Student: How does a minibinder grip a site where greasy side chains lie among charged ones and exposed backbone? The target is bacterial shikimate kinase.

Target sequence: MIYTSKNHQSCTLLLLVGLKGSGKTWIGSVLEKHLAIQFLKIEPLFLELLRKQPSPTGIDLEKKGFQMVLDRLDELAQNHEILCIESTGTAHTFPELLKTLQQSYHLLIVRIKAPLETCRERVLARDSSVHIPVSDTRLTEINQRALQLDLPWDLEIDNSEFQAENTLINAFQDLLPRNLNDTLC

Starting binder: SSKNRKPKEEKTPFDSIEDAREEMREEVEAARGSLPSGEAFQAALEAAEENTKEIARVLDEIS

The two are predicted to dock like this:
Amino acid sequence: MIYTSKNHQSCTLLLLVGLKGSGKTWIGSVLEKHLAIQFLKIEPLFLELLRKQPSPTGIDLEKKGFQMVLDRLDELAQNHEILCIESTGTAHTFPELLKTLQQSYHLLIVRIKAPLETCRERVLARDSSVHIPVSDTRLTEINQRALQLDLPWDLEIDNSEFQAENTLINAFQDLLPRNLNDTLC
Amino acid sequence: SSKNRKPKEEKTPFDSIEDAREEMREEVEAARGSLPSGEAFQAALEAAEENTKEIARVLDEIS
Repeated sequence: MIYTSKNHQSCTLLLLVGLKGSGKTWIGSVLEKHLAIQFLKIEPLFLELLRKQPSPTGIDLEKKGFQMVLDRLDELAQNHEILCIESTGTAHTFPELLKTLQQSYHLLIVRIKAPLETCRERVLARDSSVHIPVSDTRLTEINQRALQLDLPWDLEIDNSEFQAENTLINAFQDLLPRNLNDTLC
Repeated sequence: SSKNRKPKEEKTPFDSIEDAREEMREEVEAARGSLPSGEAFQAALEAAEENTKEIARVLDEIS
């Protein structure tokens, strides 16, 4: 057991999984803006950890960072019914993280689909003044592994072209066993 | 629209990786007097550079 988490089986956790450049972060932001879903961005937590401990090994960073994510999710679960995180699914310890999430939450796994070349184009179009450019070789290697990922998908979103926000909202409302229900009179 | 861009006043992943690289190098430099040889010092610098590359790999694959 690499990770620890409290039991929050009454809390729904959406795990958005897709290639780098597939639009996971944008979709997470749409969900947070329009639904009662708290989207936790993982990268800032890892960057904070790296700032506080600048000499970790890569595997130690991964383990400590995902544990920090689980601790933050535990805090959020006290006040939110639906949480959301994103991943390529390719991290070394992702299988152990996934097992912990399945044991601790009502986990729903959402596939964010976009063609490999579309993802590459979206990544290359990013503002390099704000992002470290990912080398084409590294991007290709990560996304080829992510394409082979076969998880028990609860929903698949085709993001080959930007989705209308209403289409996304409807798909997720249909997925959730108990959405923001105000239709009962 | 996609919100992949961050305000320029925030630290980017690149800035954080460079800070880690600099800190690890400073730690190796501070330990120079404790190392048995110049070859050991150079090996420590190379290990710090390899660790920087591993940190970058982790950050590329978490989200």

Tutor: We can compare each mutant with the parent sequence, meaning the best design so far. All structures and binding outcomes here are computed, not measured.

Student: Binder V58, in helix 2, rests against target F46, G58, L61 and E62. Does V58N improve or worsen binding?

Tutor: The prediction is that it worsens it, so V58 stays. No reliable pose emerges, but a polar amide probably suits this largely nonpolar patch poorly.

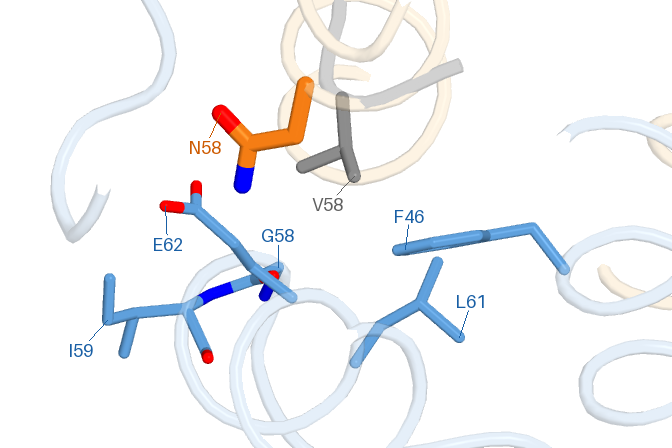
V58N near target F46, G58, L61 and E62, with the old side chain gray, the new one orange and target residues blue. Each close-up shows one of several predicted models, with close polar atoms joined by dashes; the text counts only contacts that most of the models share.

Student: Binder loop residues N4 and R5 make no lasting target contact. What's the verdict on N4Y with R5W?

Tutor: Neutral, with predicted binding about unchanged, so neither is kept. The rings find no steady partner either, probably being too far from the site.

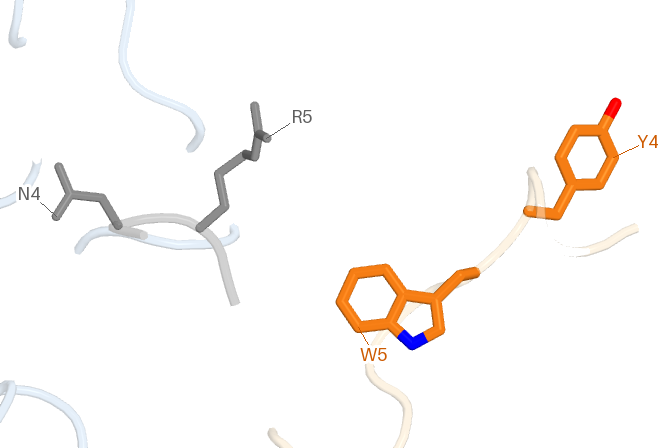
N4Y and R5W, with the old binder laid onto the new pose and no target residue close enough to draw.

Student: Binder E23, in helix 1, leans on target P54. Is E23I likely to gain or lose affinity?

Tutor: It is predicted to gain, and becomes the parent sequence. I23 still meets P54, while binder E61 adds a salt bridge to target R138. Removing a carboxylate from beside the proline may be what helps.

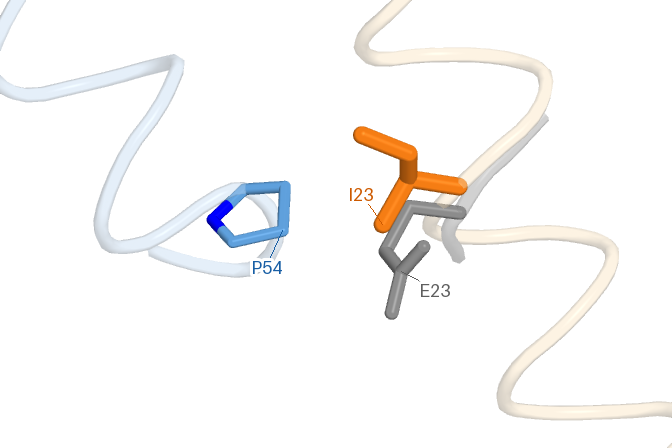
E23I beside target P54.

Student: Binder I55, in helix 2, touches target L50, P56 and L61. The binder's terminal S63 hydrogen-bonds to target K24 and E43 and contacts E86. Does I55R with S63H help or hurt?

Tutor: It hurts predicted binding greatly and is dropped. The mutant has no dependable pose. Forcing a charge into a hydrophobic patch is a plausible cause, though histidine could also crowd the terminus.

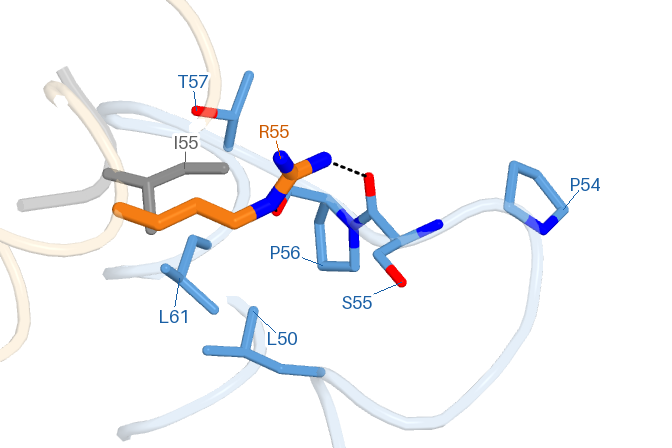
I55R among target L50, P56 and L61.

Student: Binder I23 lies against target P54. What's the verdict on I23R?

Tutor: Neutral in the prediction, so I23 stays. Arginine instead hydrogen-bonds to the backbone of target L50 and Q53, which may repay the lost packing.

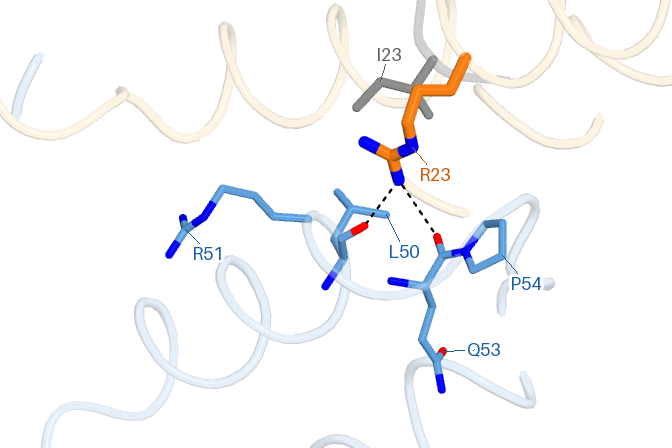
I23R near target L50, Q53 and P54.

Student: Binder E61, in helix 2, forms salt bridges with target R138 and R145, hydrogen-bonds to T88 and T90, and touches I142. Would E61S gain or lose affinity?

Tutor: Likely neither; predicted affinity holds, and the parent sequence stands. Serine loses the salt bridges, but its backbone bonds to target T88 and T90. Perhaps those charge pairs barely repay the cost of shedding water.

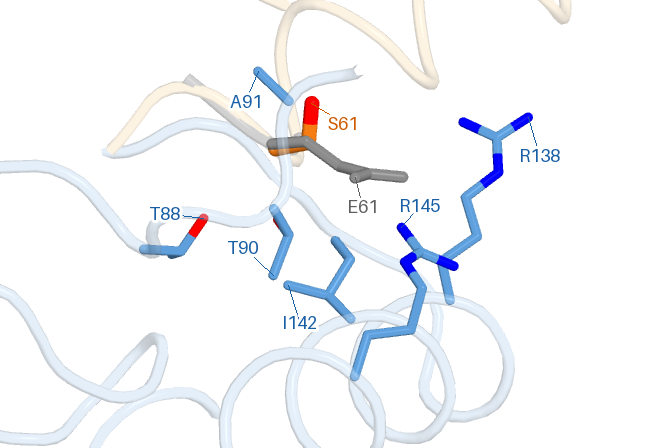
E61S near target T88, T90, R138 and R145.

Student: Binder V58 now contacts target G58, L61 and E62. Does V58Q improve or worsen binding?

Tutor: It worsens predicted binding severely, leaving no trustworthy pose, so valine remains. Both amides fare poorly, suggesting that this spot favors a compact nonpolar group.

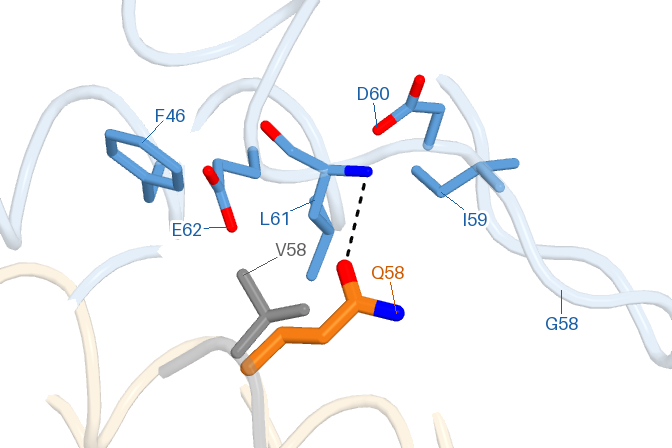
V58Q near target F46, G58, L61 and E62.

Student: Binder I17, in helix 1, grazes target I132, and I62, in the binder's tail, nestles among target I42, E43, F46 and F66. How does I17V with I62Y fare?

Tutor: Very unfavorably, with far weaker predicted binding, and neither is kept. No convincing pose forms. Tyrosine may be too large or polar for the pocket, but the pair doesn't isolate it.

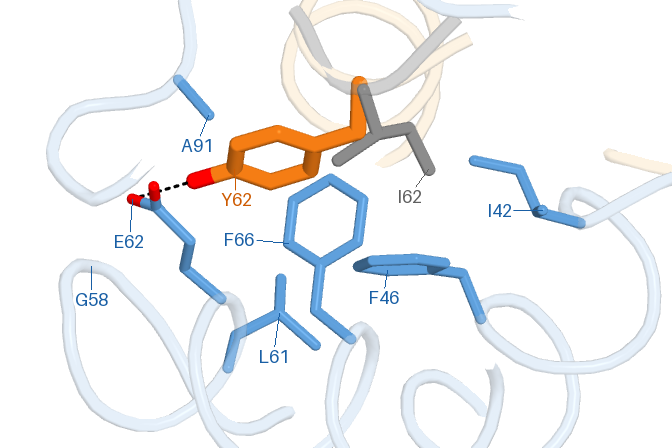
I62Y among target I42, F46 and F66.

Student: With binder I62 in that same pocket, is I62V likely to gain or lose affinity?

Tutor: Affinity is expected to hold, and I62 stays. Valine still reaches target I42, F46 and F66, although binder S63 loses target K24 and E86. A slightly smaller branched hydrocarbon apparently suffices.

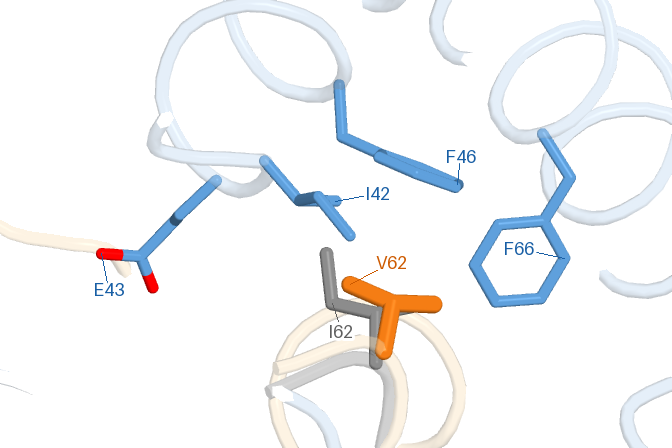
I62V among target I42, E43, F46 and F66.

Student: Binder F14, in helix 1, sits against target P133. Does F14A improve or worsen binding?

Tutor: It improves predicted binding and joins the parent sequence. Alanine still touches P133, and binder R57 gains a backbone hydrogen bond to target R138. Losing the bulky ring may let the binder settle more comfortably.

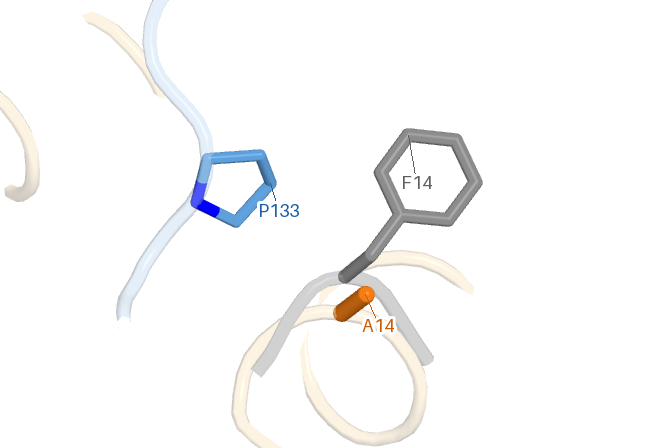
F14A beside target P133.

Student: Binder loop residue K11 has no steady partner, and I23 now touches target Q53. What's the verdict on K11M with I23R?

Tutor: Favorable: modelled binding improves, and both carry forward. M11 brushes target R51, and R23 bonds to the backbone of target L50. I23R alone is neutral in an earlier parent sequence, so removing lysine's charge near R51 may matter, but K11M is never tested alone.

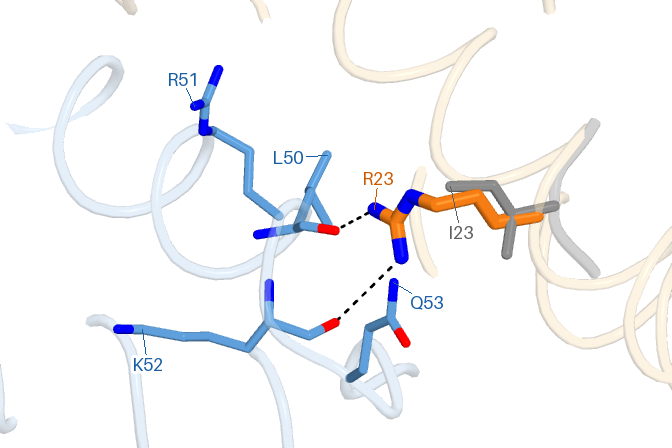
I23R near target L50, R51 and Q53.

Student: Binder loop residue K8 skims target R51, and A20, in helix 1, meets target L50. Would K8R with A20L gain or lose affinity?

Tutor: It is predicted to lose, so both are dropped. R8 bonds to the backbone of target R51, and L20 reaches target L50 and P56, but binder N51 loses target T57. Leucine may wedge that target loop away, though either mutation could be responsible.

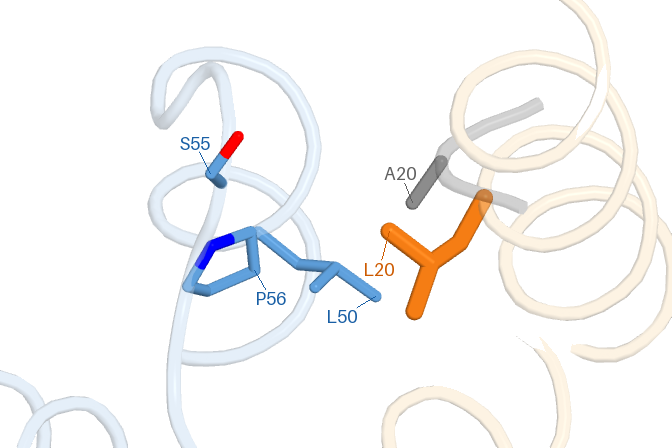
A20L near target L50, S55 and P56.

Student: Binder S16, in helix 1, lightly contacts target L47 and L50. Does S16R help or hurt?

Tutor: It hurts predicted binding, so serine stays. Arginine lies against target L47 but, along with binder K8, puts positive charge near target R51, suggesting repulsion. Binder N51 also loses target T57, and binder E61 its hydrogen bond to target T90.

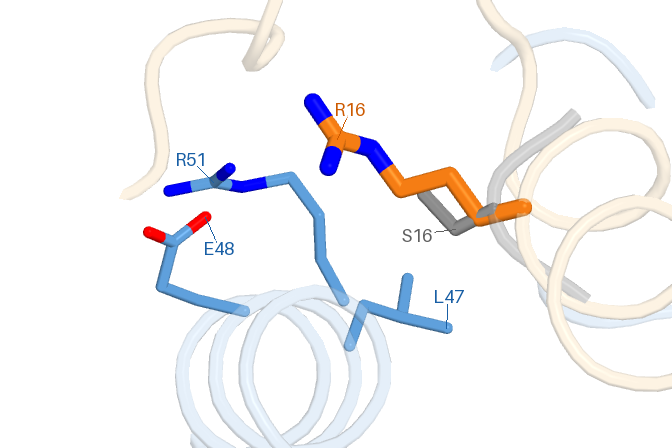
S16R near target L47, E48 and R51.

Student: Binder loop residue S2 has no stable contact, while E61 still pairs with target R138 and R145. What's the verdict on S2I with E61D?

Tutor: Neutral by prediction, and neither is adopted. I2 remains unengaged. Aspartate keeps both salt bridges and the bonds to target T88 and T90, and also touches target A91, so the shorter acid seems adequate.

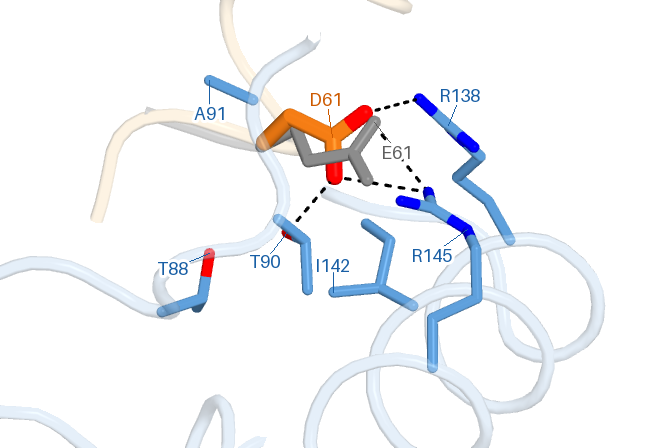
E61D near target T88, T90, R138 and R145.

Student: Starting again from binder E61 and its two arginine partners, would E61K gain or lose affinity?

Tutor: It is expected to lose, so E61 remains. Lysine keeps the backbone bond to target T88 but sits close to target R138. Since serine is tolerated here, repulsion is a likelier cause than the missing salt bridges.

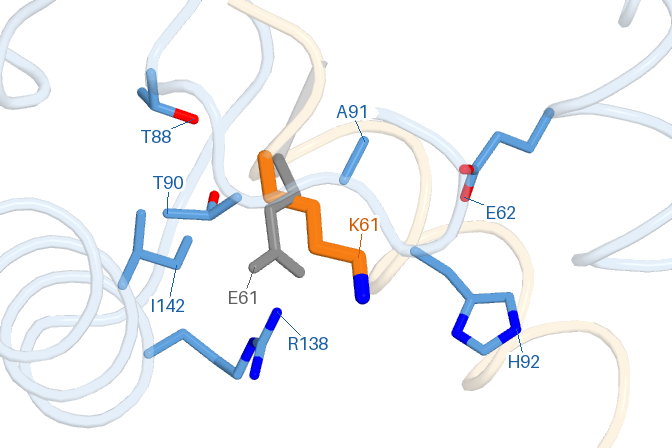
E61K near target T88, A91, R138 and I142.

Student: Binder D60, in helix 2, forms a salt bridge with target R138, touches V134 and bonds through its backbone to K20. Does D60Q improve or worsen binding?

Tutor: It improves computed binding and enters the parent sequence. Glutamine retains target K20 and V134 and hydrogen-bonds to both R138 and the backbone of P133. Binder L59 also gains target L47. The longer amide can donate hydrogen bonds as well as accept them, which probably helps.

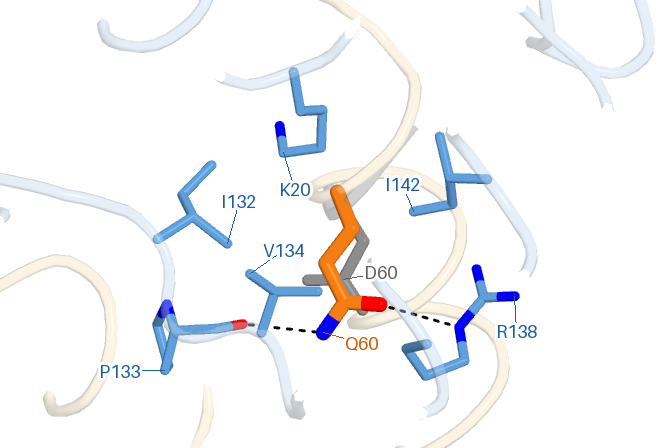
D60Q near target K20, P133, V134 and R138.

Student: In the binder's helix 1, S16 now hydrogen-bonds to target R51, and M24 just reaches target P56. What's the verdict on S16I with M24F?

Tutor: Neutral, with predicted binding about the same, so the parent sequence stands. I16 contacts target L47, L50 and R51, and F24 covers target S55 and P56. The added packing may merely offset the lost hydrogen bond; the contacts don't settle it.

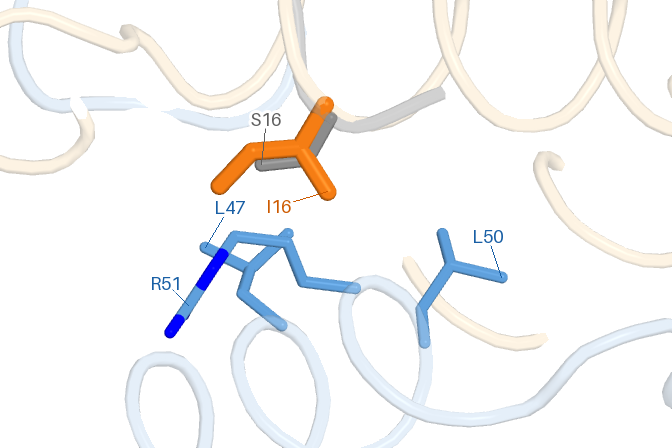
S16I near target L47, L50 and R51.

Student: Which design ranks highest overall?

Tutor: The one carrying K11M, F14A, E23R and D60Q. It is predicted to bind far better than the start, with a confidently modelled interface.

Its sequence: SSKNRKPKEEMTPADSIEDARERMREEVEAARGSLPSGEAFQAALEAAEENTKEIARVLQEIS

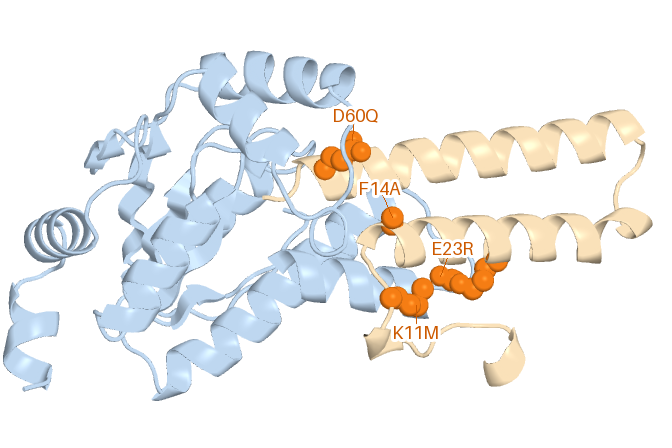
The whole final complex, with the target pale blue, the binder pale orange and side chains that differ from the start as orange spheres.

Student: So what does this target want from a binder?

Tutor: The predictions favor an aliphatic core, with binder I55, V58, L59 and I62 against target I42, F46, L47, L50, L61 and F66. Valine also serves at binder position 62, and binder P13 adds packing around target I132.

Around that core, they favor a binder with alanine at 14, isoleucine or arginine over glutamate at 23, and glutamine at 60 to reach the target's backbone. Methionine at 11 is favored alongside R23, and position 61 accepts either acid or serine.

They disfavor amides at binder position 58 and positive charge at 16 or 61, beside target arginines. Arginine at 55, tyrosine at 62 and leucine at 20 also look risky, though each appears only with a second mutation.